Engineer: The target is the oxalate decarboxylase OxdD from Pseudomonadota, or possibly one domain of it: MACKIGAGDSVQLALPGRISHQIAGTGTGAENVCVRLVEIAPETENSERRNPHYHPDVEECIYVLEGEGCTHADTGDYQMSAGDTLIMPPNEKHMTRNTGNHTLKLLCFFPTGRVTILGE

The starting design is a 65-residue minibinder: SLSPSAAAALKSLVKTVKSYQRQAKNDPSNRERYLRQMFIAIELYFDQSSDGKEEIKAILDDFFN

Co-folded model of the target and the binder:
């Protein structure tokens, strides 16, 4: 049966340095996929970069809804702007930062209902 | 003691839990939805961490008693 997740039904995650909402995944109507909306504010002089993280066993697709950023990964730096998609393979460490003057909004997809974040 | 990253994550969870509890009080017609969201957020956090179980338990006990 199809299941609609309203904008107010997403679950805010306890992840430091960014505002993350799980739209779909374990507990929110999906068992085999996860969708997260991630918002990263523009940097200030007092901003600290997050430690890189990785996801074991699954790919991640990072689609830029809005804004500009850079993903610093083991294999290089990847500039990102609205409409771009970055595909992170399993186990590659990465950290995305906002390089623009507006909120960076990312839509992150995982082929699992339960996402593991390691290294952070 | 907790690393700075672990401390920040626990602080974020406490803030999230209290926010859902506040929303449940302020909008009773949606109380069950807010509390379900709160428990999912707690579950997802403890999938990755064991820090702060006593603190979260105390916050939940305080709200429900």
């Amino acid at each position: 049966m199809a299941c609609k997740i309203g904008a107010g039904d997403s679950v805010q995650l306890a992840l430091p340095g960014r505002i993350s909402h799980q739209i779909a995944g374990t507990g929110t109507g999906a068992e085999n996929v996860c969708v997260r909306l991630v918002e990263i504010a523009p940097e200030t002089e007092n901003s600290e970069r997050r430690n890189p993280h990785y996801h074991p066993d699954v790919e991640e697709c990072i689609y830029v809804l809005e804004g500009e950023g850079c993903t610093h990964a083991d294999t290089g730096d990847y500039q990102m702007s609205a409409g771009d998609t970055l595909i992170m393979p399993p186990n590659e460490k990465h950290m995305t930062r906002n390089t623009g003057n507006h909120t960076l909004k990312l839509l992150c997809f995982f082929p699992t209902g339960r996402v593991t974040i390691l290294g952070e | 003691s907790l690393s700075p990253s672990a401390a920040a994550a626990l602080k974020s969870l406490v803030k999230t839990v209290k926010s859902y509890q506040r929303q449940a009080k302020n909008d009773p017609s949606n109380r069950e939805r807010y509390l379900r969201q709160m428990f999912i957020a707690i579950e997802l956090y403890f999938d990755q961490s064991s820090d702060g179980k006593e603190e979260i338990k105390a916050i939940l006990d305080d709200f429900f008693n």

Where do they meet?

Analyst: Two binder helices lie against a site made mostly of loops: target residues Gly8 to Arg18, Thr26 to Thr28, and Arg114 to Glu120. All structures and binding effects here are computed predictions, not laboratory measurements. Each trial changes the incumbent, the best design so far, and is compared with it.

Engineer: Binder Tyr20, on helix 1, hydrogen-bonds to the backbone of target Gln12. Does the Tyr20→Thr variant lose affinity?

Analyst: Yes, the predicted loss is large, and no reliable pose emerges. Threonine keeps a hydroxyl but probably cannot reach the loop.

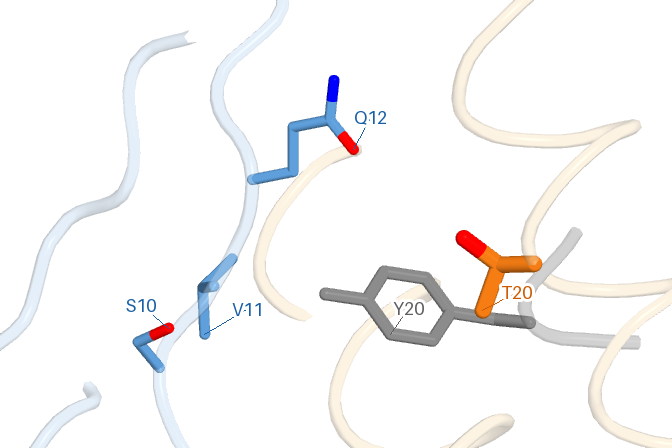
Tyr20→Thr beside target Ser10, Val11 and Gln12, with the old side chain gray, the new one orange and target residues blue. In every panel, a dashed line is a polar contact in that particular model; the text counts only contacts that most of the models share.

Engineer: Binder Gln37, on helix 2, hydrogen-bonds to the backbone of target Gly8, Asp9 and Ser10, and rests against Asp9 and Val11. How would you describe the impact of Gln37→Thr?

Analyst: Negative, most likely, and the modelled placement is uncertain. Glutamine's amide can both donate and accept hydrogen bonds at a distance that threonine probably cannot span.

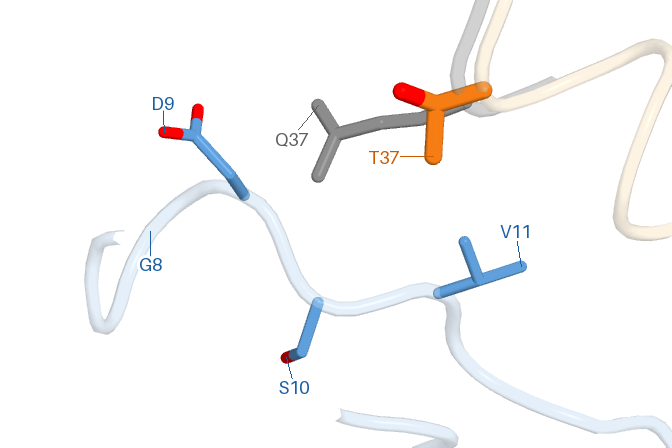
Gln37→Thr beside target Gly8, Asp9, Ser10 and Val11.

Engineer: Binder Ile40, on helix 2, sits against target Val11 and Gly27. Give a verdict on Ile40→Tyr: tighter, looser or the same?

Analyst: Looser, by prediction, with no dependable pose. The ring may be too bulky for the space between these two loops.

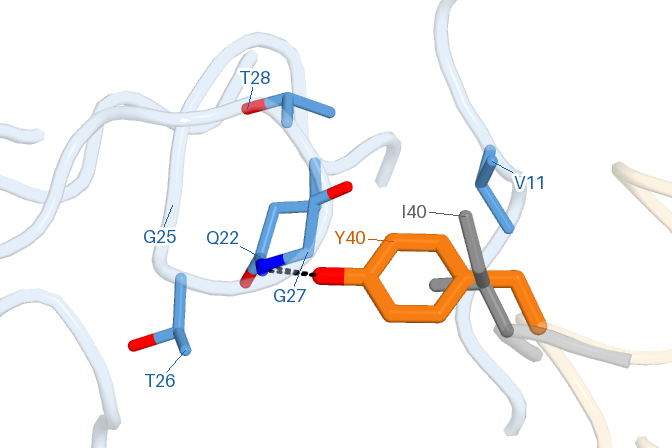
Ile40→Tyr with target Val11, Gln22 and Gly25 to Thr28.

Engineer: Binder Ala9, on helix 1, only grazes target Ala14 and Pro16. How does Ala9→Thr alter recognition?

Analyst: Predicted recognition is about unchanged. Threonine skims the same pair, and although binder Thr16 now meets target Gln12, the incumbent stays.

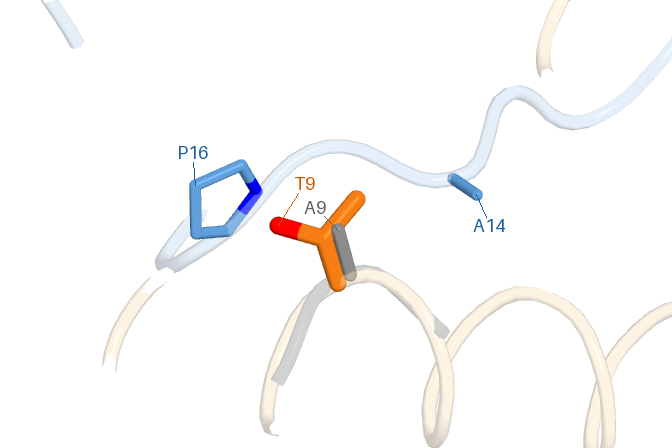
Ala9→Thr beside target Ala14 and Pro16.

Engineer: Suppose that same lightly touching alanine takes the change Ala9→Val. What happens to binding?

Analyst: It is expected to stay put, so alanine remains. Valine does nestle against target Ala14 and Pro16, but the extra contact apparently adds little.

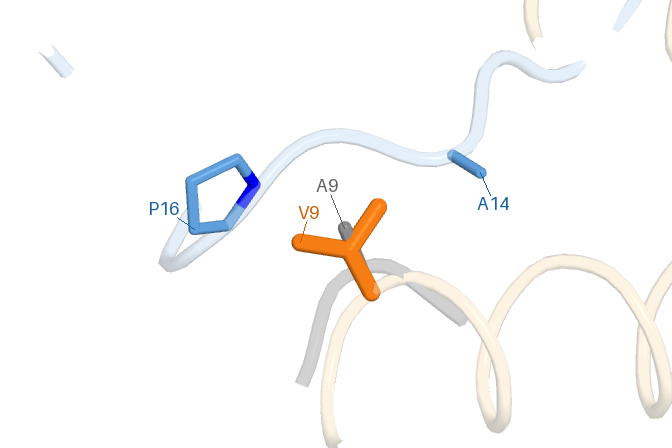
Ala9→Val beside target Ala14 and Pro16.

Engineer: Back to binder Ile40, against target Val11 and Gly27. Ile40→Glu would impair recognition. True?

Analyst: True, according to the prediction. Glutamate touches the same two residues, so the likely cost is placing a charge against an uncharged surface.

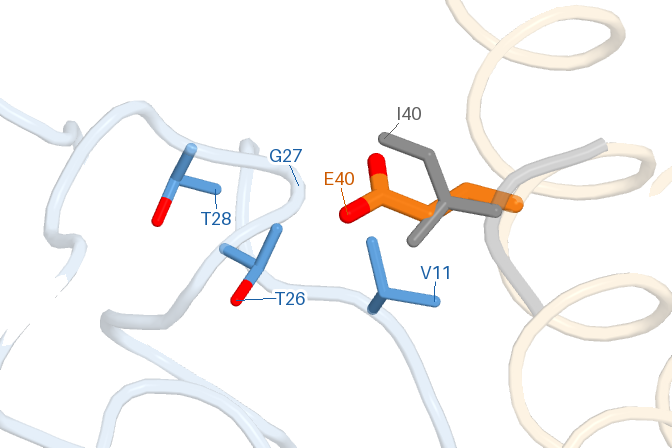
Ile40→Glu with target Val11 and Thr26 to Thr28.

Engineer: Binder Ser12, on helix 1, lies against target Ala14. Does Ser12→Lys lose affinity?

Analyst: No, it gains predicted affinity and becomes the incumbent. Lysine keeps the Ala14 contact and adds hydrogen bonds to the backbone of target Leu15 and Arg18. Its long chain probably carries the amino group to carbonyl oxygens beyond serine's reach.

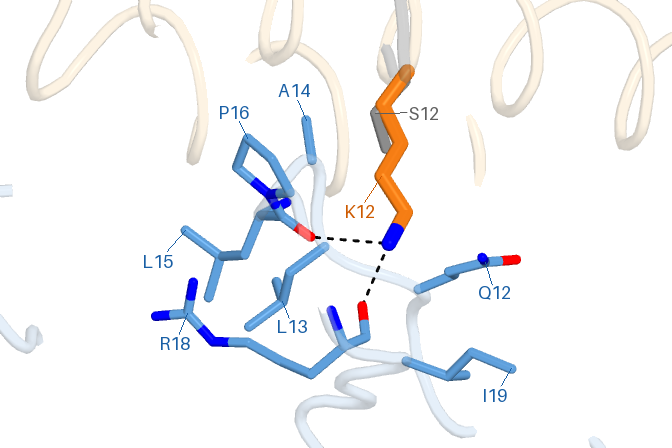
Ser12→Lys with target Gln12 to Pro16, Arg18 and Ile19.

Engineer: Binder Ser5, early in helix 1, just brushes target Pro16 and Glu120. What is the impact of Ser5→His?

Analyst: Positive, most likely, so His5 joins Lys12 in the incumbent. Histidine presses against both target residues. Its flat, polar ring plausibly suits a proline surface with an acidic neighbour.

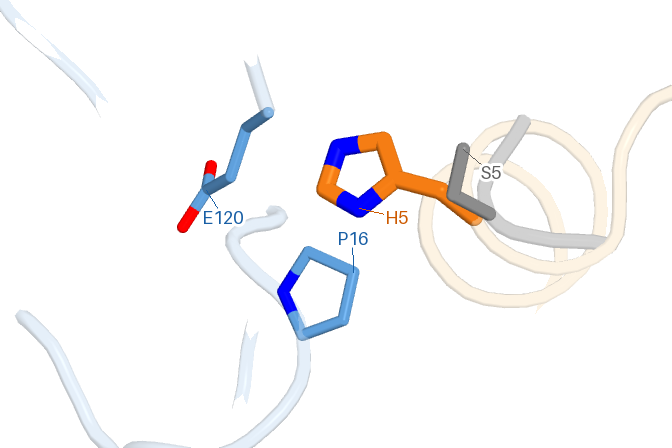
Ser5→His beside target Pro16 and Glu120.

Engineer: Binder Tyr20 still bonds to the backbone of target Gln12. Your verdict on Tyr20→Lys?

Analyst: Far looser in the model. Lysine finds no lasting target contact. Binder Leu13 also leaves target Ala14, and binder Gln37 loses its hydrogen bond and packing with target Asp9. Since threonine fares badly too, the position seems to need tyrosine's rigid reach, which may steady neighbouring contacts.

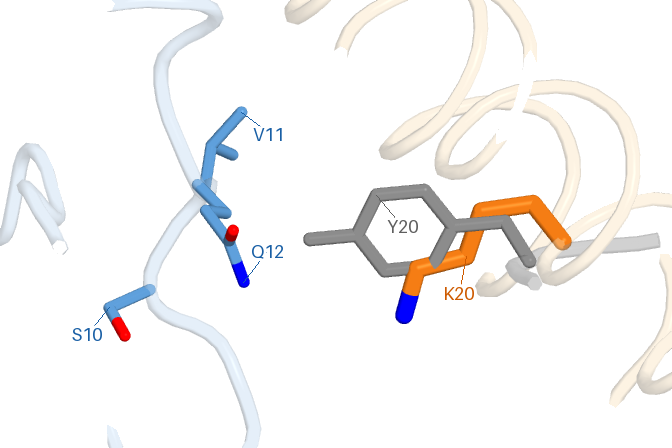
Tyr20→Lys beside target Ser10, Val11 and Gln12.

Engineer: In this incumbent, binder Ile40 touches target Thr28 as well as Val11 and Gly27. How does Ile40→Glu alter recognition now?

Analyst: Predicted recognition worsens sharply, and no trustworthy pose remains. Glutamate is disfavoured in both backgrounds, again suggesting that this patch tolerates a negative charge poorly.

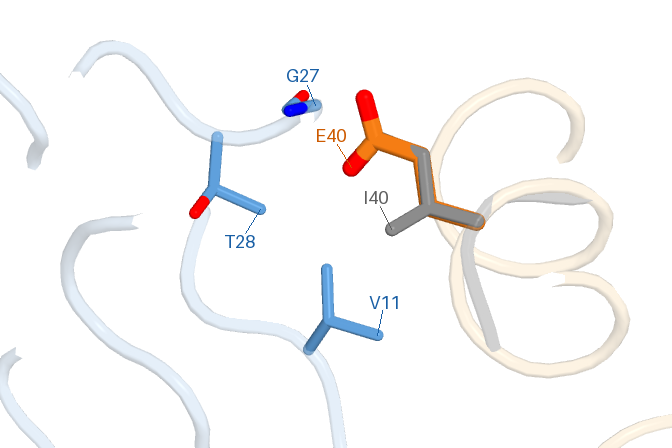
Ile40→Glu laid onto the earlier design's pose, with target Val11, Gly27 and Thr28.

Engineer: Binder Gln37 still holds the backbone of target Gly8 to Ser10 and touches Asp9 and Val11. What happens with Gln37→Leu?

Analyst: Computed binding decreases. Leucine only leans on target Asp9, and the salt bridge from binder Glu43 to target Arg114 also disappears. Leucine lacks the polar tip and threonine the length, so both are probably needed.

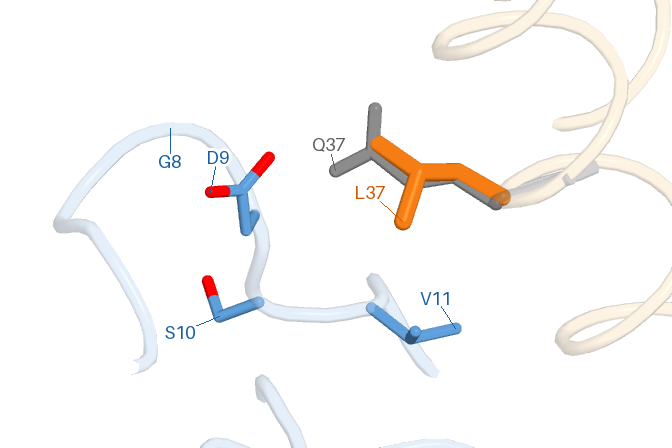
Gln37→Leu beside target Gly8, Asp9, Ser10 and Val11.

Engineer: Binder Lys12 touches target Ala14 and bonds to the backbone of Leu15 and Arg18. Lys12→Ser would impair recognition. True?

Analyst: True, as modelled. Serine keeps only the Ala14 contact, and binder Leu44 comes away from target Leu13. The reversal suggests that lysine still contributes with His5 present.

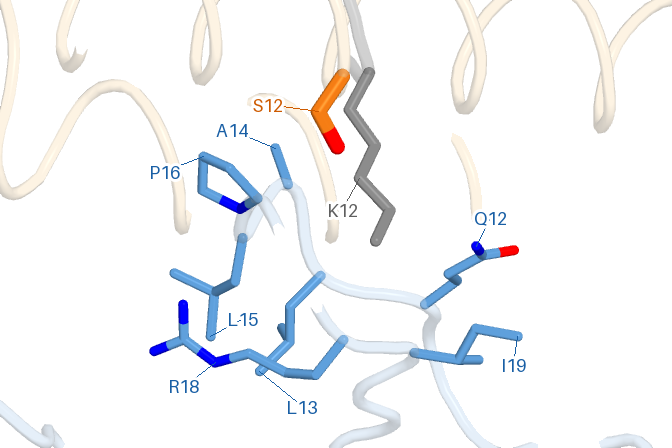
Lys12→Ser with target Gln12 to Pro16, Arg18 and Ile19.

Engineer: Take binder Ile40, against target Val11, Gly27 and Thr28. Does Ile40→Thr lose affinity?

Analyst: No, predicted affinity is about preserved, and the incumbent keeps isoleucine. Threonine holds Val11 and Gly27 but not Thr28. Meanwhile, binder Tyr20 and Arg33 gain hydrogen bonds to the backbone of target Ser10 and Gly8, respectively. Unlike tyrosine or glutamate, threonine shares isoleucine's compact, uncharged, beta-branched form, which may be what matters.

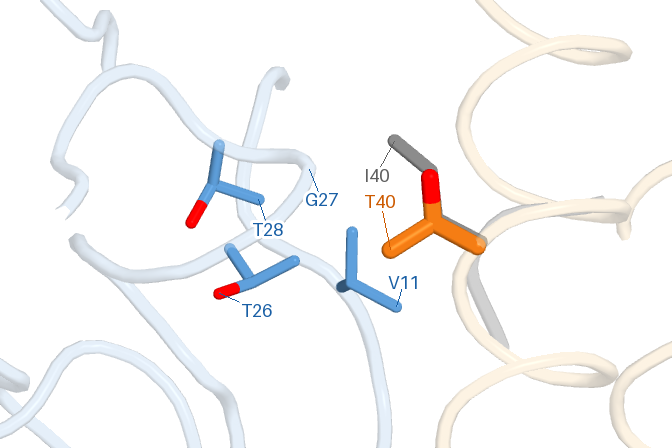
Ile40→Thr with target Val11 and Thr26 to Thr28.

Engineer: Binder Thr16, on helix 1, makes only glancing contact with target Gln12. How would you describe the impact of Thr16→Ile?

Analyst: Positive, most likely, and Ile16 enters the incumbent alongside His5 and Lys12. It fits against target Gln12, Leu13 and Ala14. Replacing a hydroxyl with a larger hydrocarbon branch probably covers this partly nonpolar stretch better.

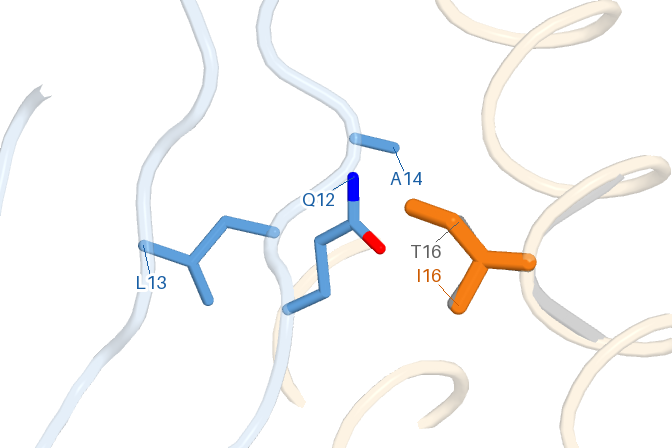
Thr16→Ile beside target Gln12, Leu13 and Ala14.

Engineer: Binder Ala41, on helix 2, scarcely touches target Val11 and Gln12. Is Ala41→Met tighter, looser or the same?

Analyst: Much looser, by prediction, and the binder cannot be placed with confidence. Light contact need not mean spare room, and methionine may crowd the loop.

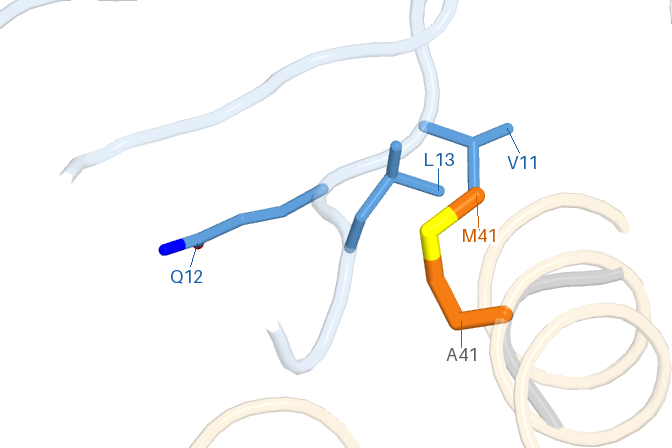
Ala41→Met laid onto the earlier design's pose, with target Val11, Gln12 and Leu13.

Engineer: How does Ala41→Ser, at that same spot near target Val11 and Gln12, alter recognition?

Analyst: Predicted recognition worsens greatly, again without a reliable pose. Serine is hardly larger, so bulk cannot be the whole explanation. A hydroxyl may be unwelcome there, or the helix may depend on alanine; the contacts do not settle it.

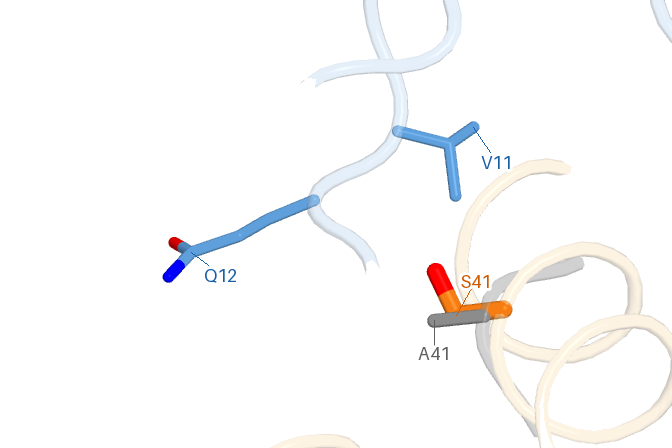
Ala41→Ser beside target Val11 and Gln12.

Engineer: And if Ala41→Ile replaces that lightly touching methyl group, what happens to binding?

Analyst: Expected binding drops steeply. Isoleucine reaches target Leu13, but binder Ile16 and Leu44 both lose their contact with it. One new contact seems to displace existing ones. Taken together, these variants suggest that the position needs to be both small and nonpolar.

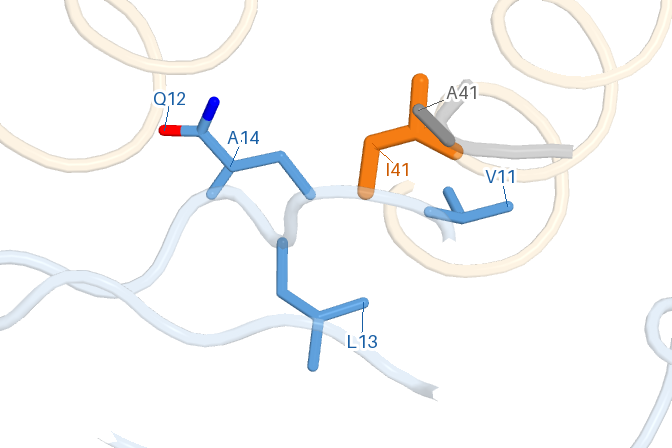
Ala41→Ile with target Val11, Gln12, Leu13 and Ala14.

Engineer: Binder Gln48, on helix 2, hydrogen-bonds to the backbone of target Val115 and Ile117 and rests on Thr116. Gln48→Asn would impair recognition. True?

Analyst: Not true; predicted recognition stays about steady, and glutamine remains. The shorter amide retains only the bond to Ile117, which suggests that the other two contacts are dispensable.

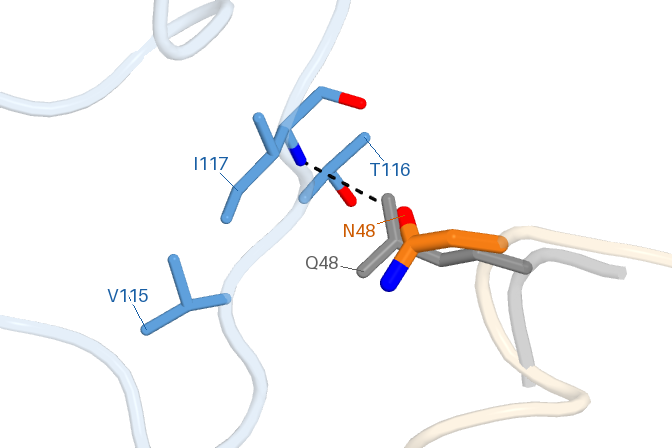
Gln48→Asn beside target Val115, Thr116 and Ile117.

Engineer: Which design comes out best overall?

Analyst: The one carrying Ser5→His + Ser12→Lys + Thr16→Ile, all on helix 1. It is predicted to bind far better than the start, with a confidently modelled interface: SLSPHAAAALKKLVKIVKSYQRQAKNDPSNRERYLRQMFIAIELYFDQSSDGKEEIKAILDDFFN

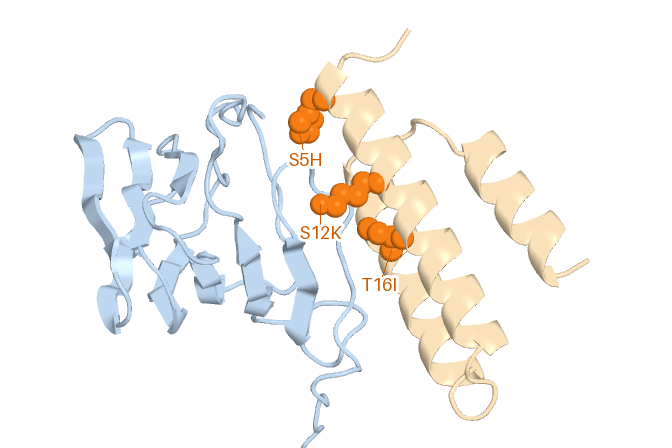
The final complex, target pale blue and binder pale orange, with side chains that differ from the start as orange spheres.

Engineer: So what does this target want from a binder?

Analyst: The predictions favor side chains that reach the backbone of its loops. These are binder Tyr20 to target Gln12, binder Gln37 to target Gly8 through Ser10, and binder Lys12 to target Leu15 and Arg18. They also favor close packing, with binder Ile16 along target Gln12 to Ala14 and binder His5 against target Pro16 and Glu120. Binder position 40 suits a compact, uncharged, branched residue, and position 41 does best as alanine.

Binder Leu13 and Leu44 add nonpolar contact, while salt bridges link binder Arg33 to target Asp9 and binder Glu43 and Asp47 to target Arg114, though no trial tests these residues directly. Binder position 9 accepts alanine, threonine or valine, and position 48 either amide.

The predictions argue against shortening binder Lys12, replacing Tyr20 or Gln37, putting a large ring or negative charge at position 40, and adding bulk or polarity at position 41.